Researcher: Which surface does this minibinder cover on its target, a bacterial acyl carrier protein?

The target is MLEQVIEIISDELNLDKEQIKKESRLREDLGVDSLDVVELVMRLEETFNVSVADDAAQKLETVGDIVDYLATLKA

The starting binder is SRPVRIIEALIRLWREESAFLIREYKEAAGALGGKDPELKQRLYDEAVDAVIAREWALRRAIEALPSEEDRKELMRKAAEAFRAVARELRRLQQ

Modeller: It covers a mostly helical patch, where the target's Leu35, Val38 and Met42 form a hydrophobic strip bordered by acidic Asp33, Asp36, Glu39, Glu45 and Asp54. The binder lays its second and third helices against it. Every structure and outcome here is computed, with nothing measured.

Researcher: Each round modifies the parent, the best design so far. If we swap in Val48Glu + Glu63Asn + Glu68His, does the binder hold on differently?

Modeller: Yes, its predicted hold weakens. In helix 2, Glu48 still touches the target's Leu35, as valine does, but brings negative charge near its Asp33. Asn63 keeps the hydrogen bond to the target's Ser51, and His68 gains a faint contact with its Asn49. Repulsion is plausible, though no substitution is isolated.

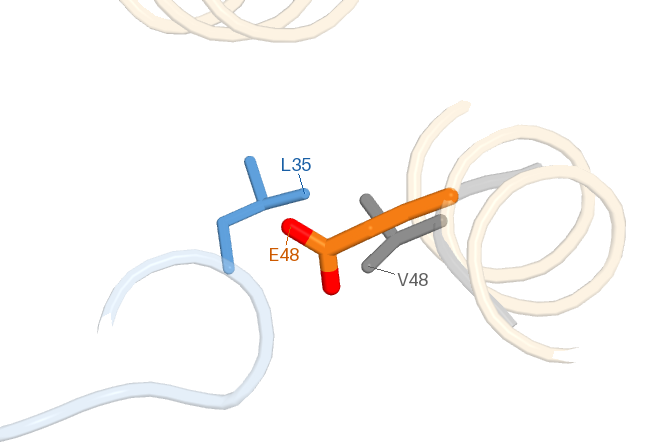
Val48Glu beside the target's Leu35, with the old side chain gray, the new one orange and target residues blue. Only one of the repeated predictions is pictured each time, with dashes for its possible hydrogen bonds; the text counts only contacts that most of the models share.

Researcher: Does binding survive Glu55Ala intact?

Modeller: Yes, and it is predicted to improve. The helix 2 glutamate lies against the target's Met42, while alanine makes no lasting contact. Removing a negative charge from a hydrophobic spot on an acidic protein probably outweighs the lost packing. This variant becomes the parent.

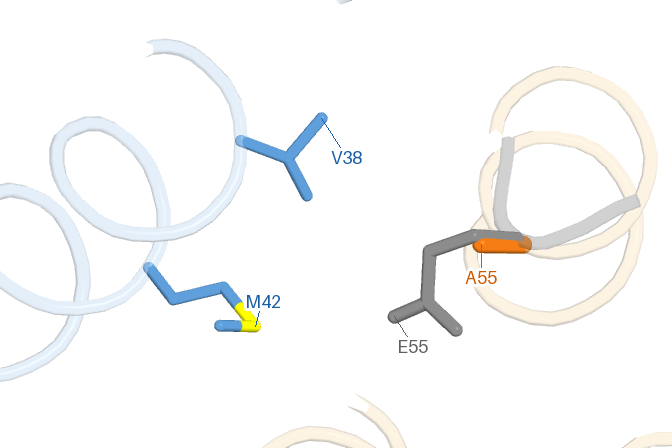
Glu55Ala near the target's Val38 and Met42.

Researcher: How would you describe the impact of Arg60Phe?

Modeller: Negative, by prediction. In this parent, the helix 2 arginine only grazes the target's Asp54, and phenylalanine finds no partner. Positive charge near that acid may help even without close contact.

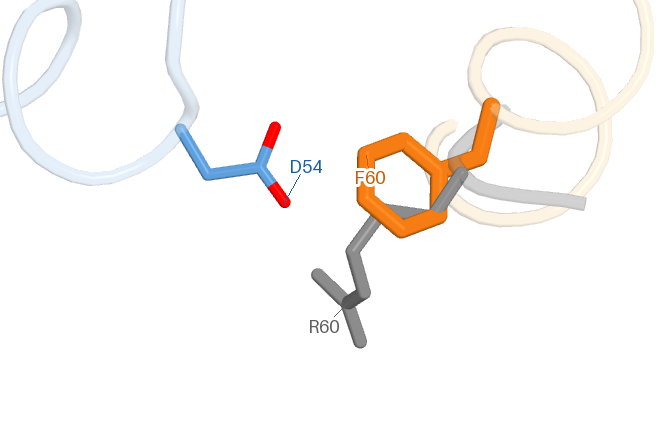
Arg60Phe near the target's Asp54.

Researcher: Say what Ile52Tyr + Glu63Leu + Ala79Met does to the interaction.

Modeller: It loosens the modelled interaction greatly, leaving no reliable placement. In the parent, Ile52 sits against the target's Ser34, Leu35 and Val38, Glu63 hydrogen-bonds to its Ser51, and Ala79 meets its Met42. Crowding or the lost hydrogen bond could be responsible.

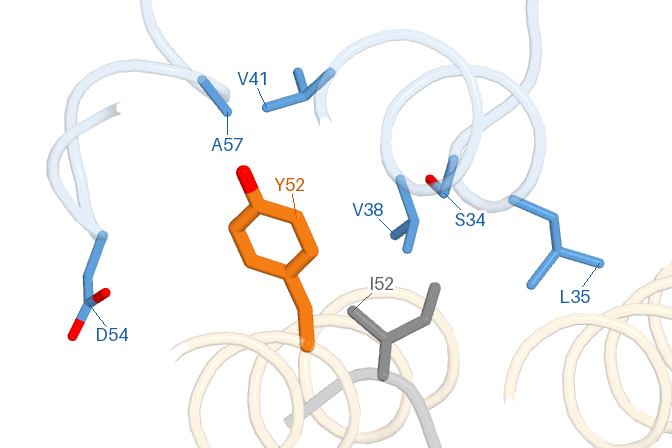
Ile52Tyr near the target's Ser34, Leu35 and Val38.

Researcher: With Leu39Arg, does the binder hold on any differently?

Modeller: Not really; the prediction is about the same. Neither side chain at this helix 2 position keeps contact with the target, so the charge probably sits too far away to matter. The parent stays.

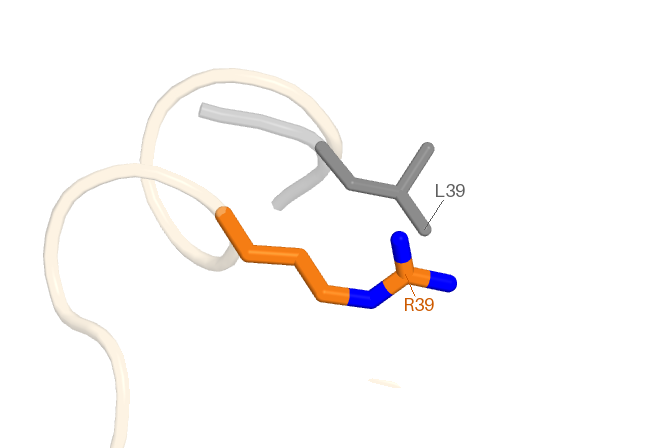
Leu39Arg, with no target residue close enough to draw.

Researcher: Does binding come through Trp56Phe intact?

Modeller: No, predicted binding weakens sharply. The helix 2 tryptophan spans the target's Ala53, Asp54 and Ala57. Phenylalanine retains only Asp54, which also gains a salt bridge from the binder's Arg59. The smaller ring seems to cover too little in this setting.

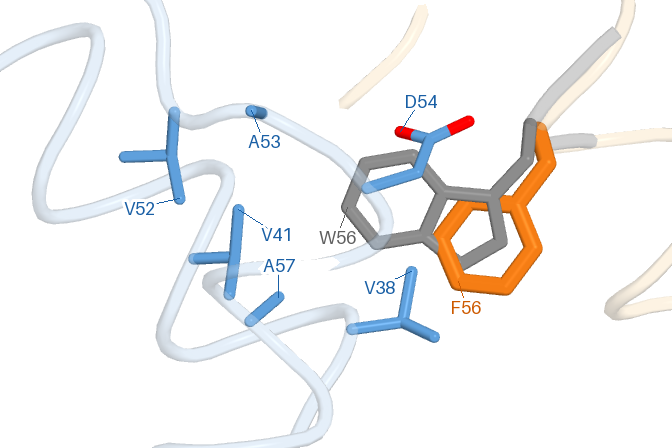
Trp56Phe near the target's Ala53, Asp54 and Ala57.

Researcher: What impact does Phe82Met have?

Modeller: Most likely a strongly negative one, with no dependable pose predicted. From helix 3, Phe82 contacts the target's Leu35, Val38, Glu39 and Met42. Methionine is hydrophobic too, but presumably cannot replace a broad, rigid ring.

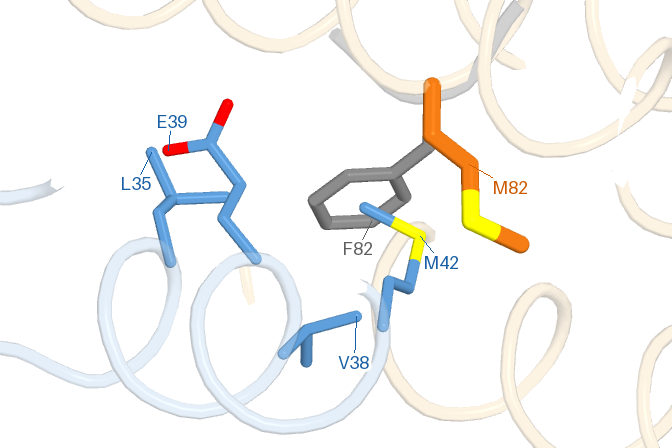
Phe82Met, laid onto the parent's pose, near the target's Leu35, Val38, Glu39 and Met42.

Researcher: Tell me what Arg90Tyr does to the interaction.

Modeller: It is predicted to loosen it severely, and the binder's placement becomes uncertain. In the parent, this helix 3 arginine forms salt bridges with the target's Asp33, Asp36 and Glu39 while resting on its Leu35. Tyrosine offers bulk but no positive charge for those acids.

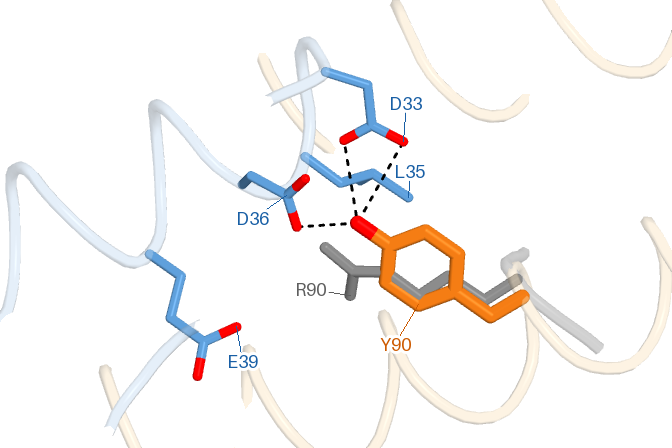
Arg90Tyr near the target's Asp33, Leu35, Asp36 and Glu39.

Researcher: If we put in Arg90Gly, does the hold change?

Modeller: Yes, the predicted hold is far weaker, again without a trustworthy pose. Glycine can supply neither salt bridges nor side-chain packing. Since large and tiny replacements both fare badly, the missing charge is a likely common cause.

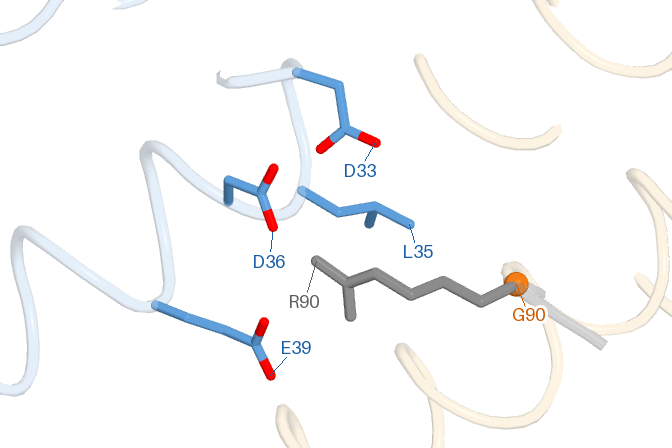
Arg90Gly, laid onto the parent's pose, near the target's Asp33, Leu35, Asp36 and Glu39.

Researcher: Does binding survive Glu68Phe?

Modeller: Yes, essentially intact in the prediction. Early in helix 3, glutamate brushes the target's Asn49, and phenylalanine rests against it more fully. Extra contact at this polar edge apparently adds little, and the parent is unchanged.

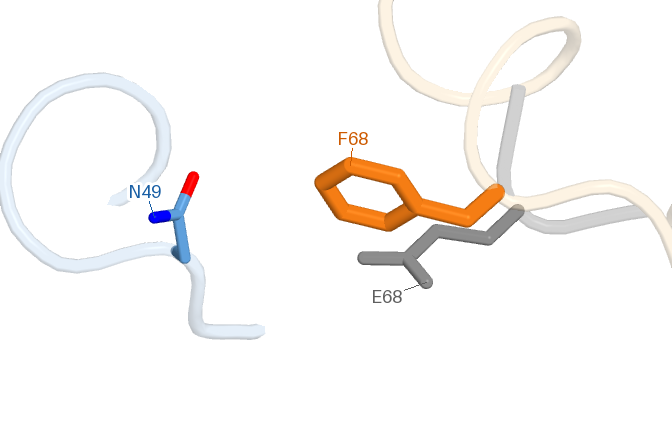
Glu68Phe beside the target's Asn49.

Researcher: How would you describe the effect of Phe82Ala?

Modeller: Very negative, the prediction suggests. Alanine touches only the target's Glu39, giving up its Leu35, Val38 and Met42. The binder shifts, with Val48 leaving the target's Leu35 and Ile52 leaving its Val38. The ring appears to seat the neighbouring helix as well.

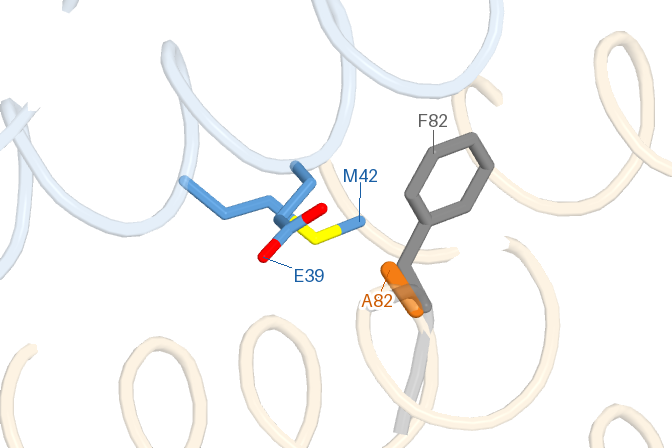
Phe82Ala, with the old binder laid onto the new pose, near the target's Glu39 and Met42.

Researcher: Say what Ala79Lys + Phe82Trp + Leu89Met does.

Modeller: It loosens the computed interaction substantially. Along helix 3, Lys79 stays on the target's Met42 and adds a salt bridge to its Glu45. Trp82 keeps the hydrophobic contacts and hydrogen-bonds to the target's Glu39, while Met89 has less contact with its Leu35 than leucine does. These contacts do not explain so large a loss.

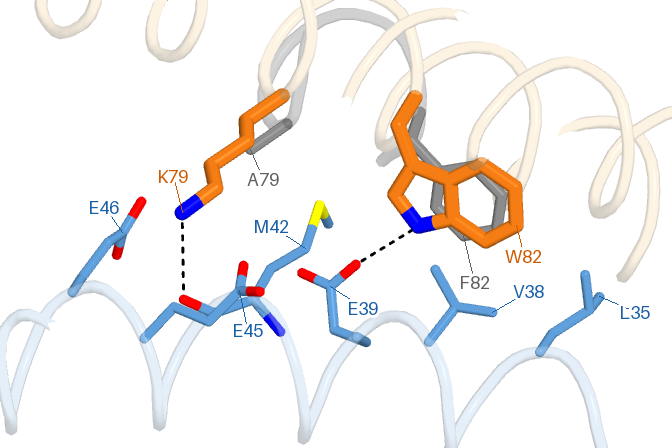
Phe82Trp and Ala79Lys near the target's Leu35, Val38, Glu39, Met42 and Glu45.

Researcher: Does swapping in Tyr44Val alter the hold?

Modeller: Yes, the binder is expected to hold less well. The helix 2 tyrosine just reaches the target's Leu35, and valine falls short. Tyrosine may shield the patch's edge or support the binder's fold.

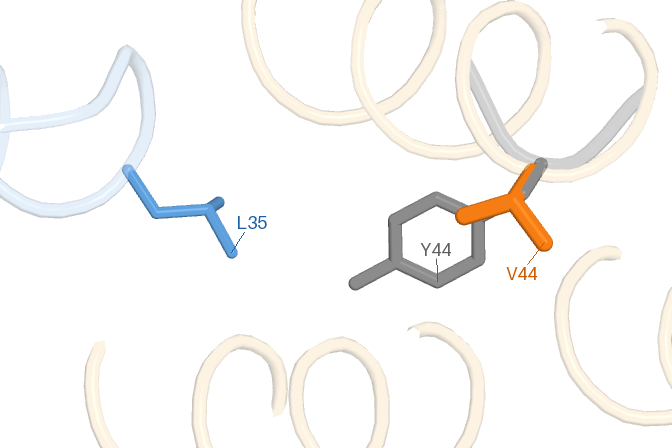
Tyr44Val near the target's Leu35.

Researcher: Does Arg83Gln leave binding intact?

Modeller: No, it weakens in the model. The helix 3 arginine lies against the target's Glu39 and Met42, whereas glutamine only skims its Glu12 and Glu39. Arginine's reach and charge seem worthwhile despite the target's similarly charged Arg43 nearby.

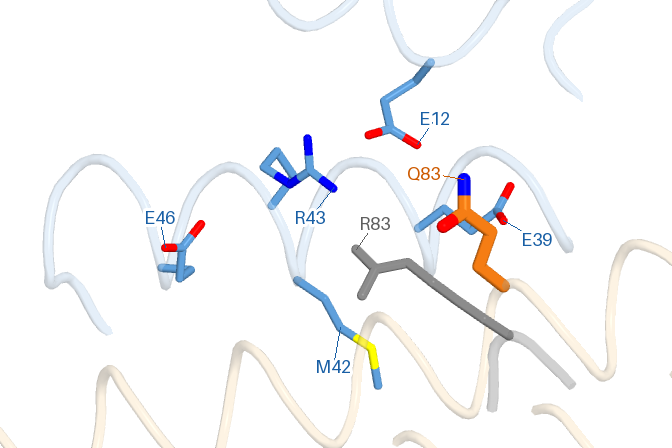
Arg83Gln near the target's Glu12, Glu39, Met42 and Arg43.

Researcher: What is the impact of Glu68Ser + Leu89Glu + Arg90Lys?

Modeller: Strongly negative, most likely, and no convincing pose is predicted. The parent's Glu68 hardly meets the target, but Leu89 and Arg90 both cover the target's Leu35. Glu89 would put an acid beside an acidic cluster, and lysine may bridge that cluster less well than arginine. The effects cannot be separated.

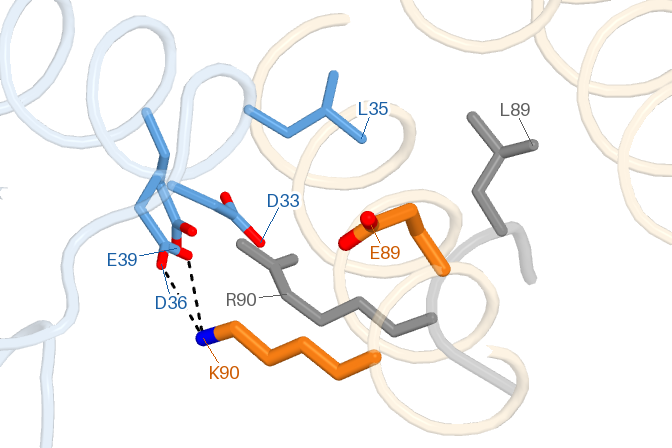
Arg90Lys and Leu89Glu near the target's Asp33, Leu35, Asp36 and Glu39.

Researcher: Describe what Tyr44His + Lys72Met + Leu89Met does to the interaction.

Modeller: It loosens the predicted interaction. Position 44 loses its light touch on the target's Leu35, position 72 loses a similar one on its Asn49, and Met89 only grazes its Leu35. Thinner cover over that leucine may contribute, though no single substitution can be blamed.

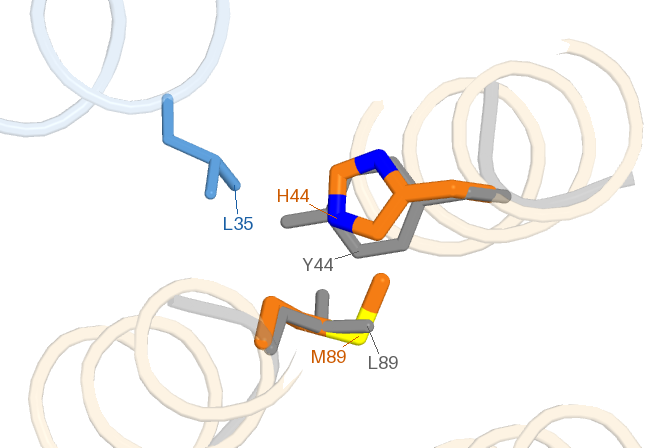
Leu89Met and Tyr44His near the target's Leu35.

Researcher: If we swap in Trp56Met, does the binder hold on differently?

Modeller: Yes, it loses some of its modelled hold. Methionine gives up the target's Ala53 and Ala57 and only brushes its Val38 and Asp54. The binder's Arg59 again bridges to that aspartate, apparently without making up for the lost ring.

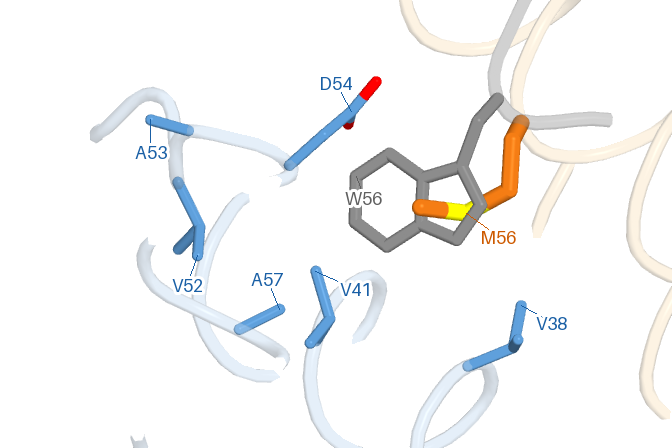
Trp56Met near the target's Val38, Ala53, Asp54 and Ala57.

Researcher: Does binding survive Trp56Tyr intact?

Modeller: No, it is predicted to weaken. Tyrosine rests on the target's Val38 and Asp54 but misses both alanines, as phenylalanine and methionine do. That shared loss may explain why tryptophan suits this parent, though not why phenylalanine fares worst.

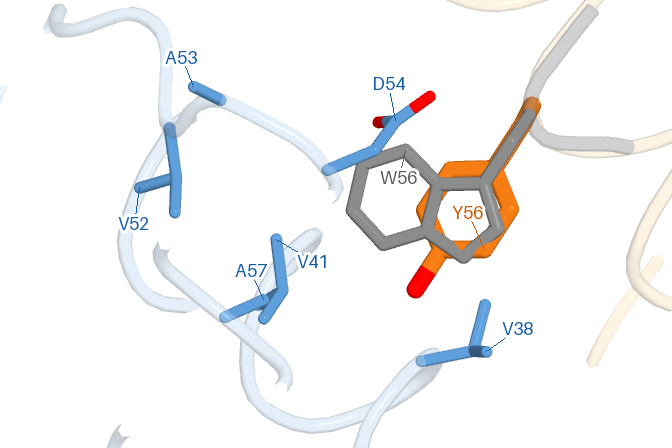
Trp56Tyr near the target's Val38, Ala53, Asp54 and Ala57.

Researcher: How would you describe the impact of Trp56Phe + Arg59Met + Glu63Asn?

Modeller: Positive, according to the prediction, so this becomes the parent. Phe56 again keeps only the target's Asp54. At position 59, arginine's salt bridge to the target's Glu45 gives way to methionine lying on its Val41 and Met42. Asn63 hydrogen-bonds to that Glu45 as well as the target's Ser51, and the binder's Arg71 and Lys72 gain hydrogen bonds to the target's Asn49 and Glu46 backbone, respectively.

Trp56Phe alone is predicted to be harmful, so its effect appears to depend on its neighbours. Plausibly, methionine extends the hydrophobic cover while asparagine takes over the polar partner, but neither is tested alone.

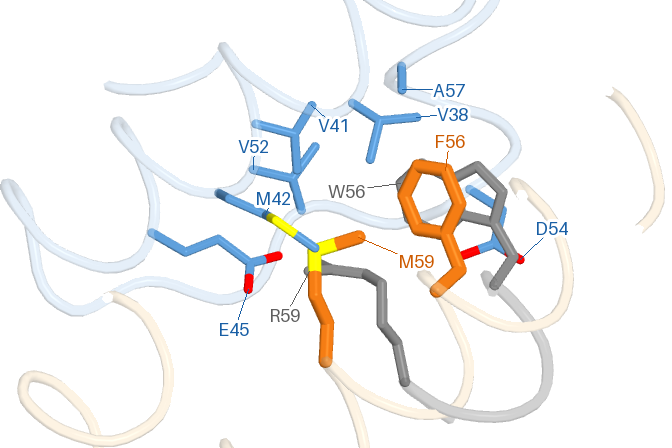
Trp56Phe and Arg59Met near the target's Val41, Met42, Glu45 and Asp54.

Researcher: Which design is best overall?

Modeller: The one carrying Glu55Ala + Trp56Phe + Arg59Met + Glu63Asn. Its predicted binding is far better than the starting design's, and its interface is modelled with confidence.

Its sequence is SRPVRIIEALIRLWREESAFLIREYKEAAGALGGKDPELKQRLYDEAVDAVIARAFALMRAINALPSEEDRKELMRKAAEAFRAVARELRRLQQ

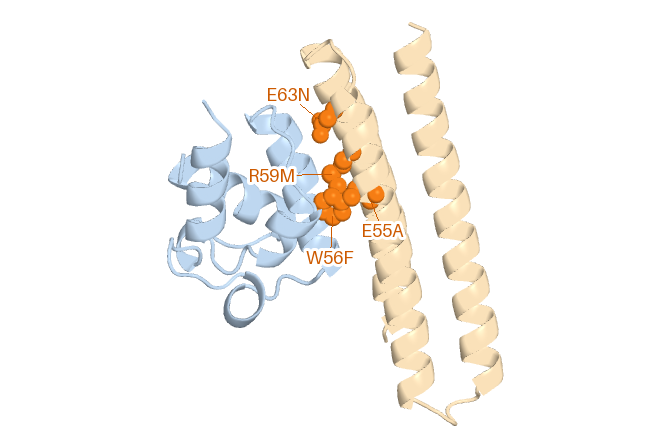
The final complex, with the target pale blue, the binder pale orange and side chains that differ from the start as orange spheres.

Researcher: What does this target want from a binder?

Modeller: The predictions favor hydrophobic cover over the target's Leu35, Val38, Val41 and Met42. The binder's Phe82 is central, flanked by Val48, Ile52, Met59, Ala79 and Leu89, with Tyr44 at the edge. Around that core they favor arginines facing the target's acids, above all at binder position 90, but also at 83 and 60. Position 56 prefers tryptophan among single substitutions, while phenylalanine does well alongside Met59 and a neutral, hydrogen-bonding Asn63.

The predictions argue against glutamate at position 55, and probably at 48 and 89, against giving up the ring at 82 or the arginine at 90, and against assuming that an added contact improves predicted binding.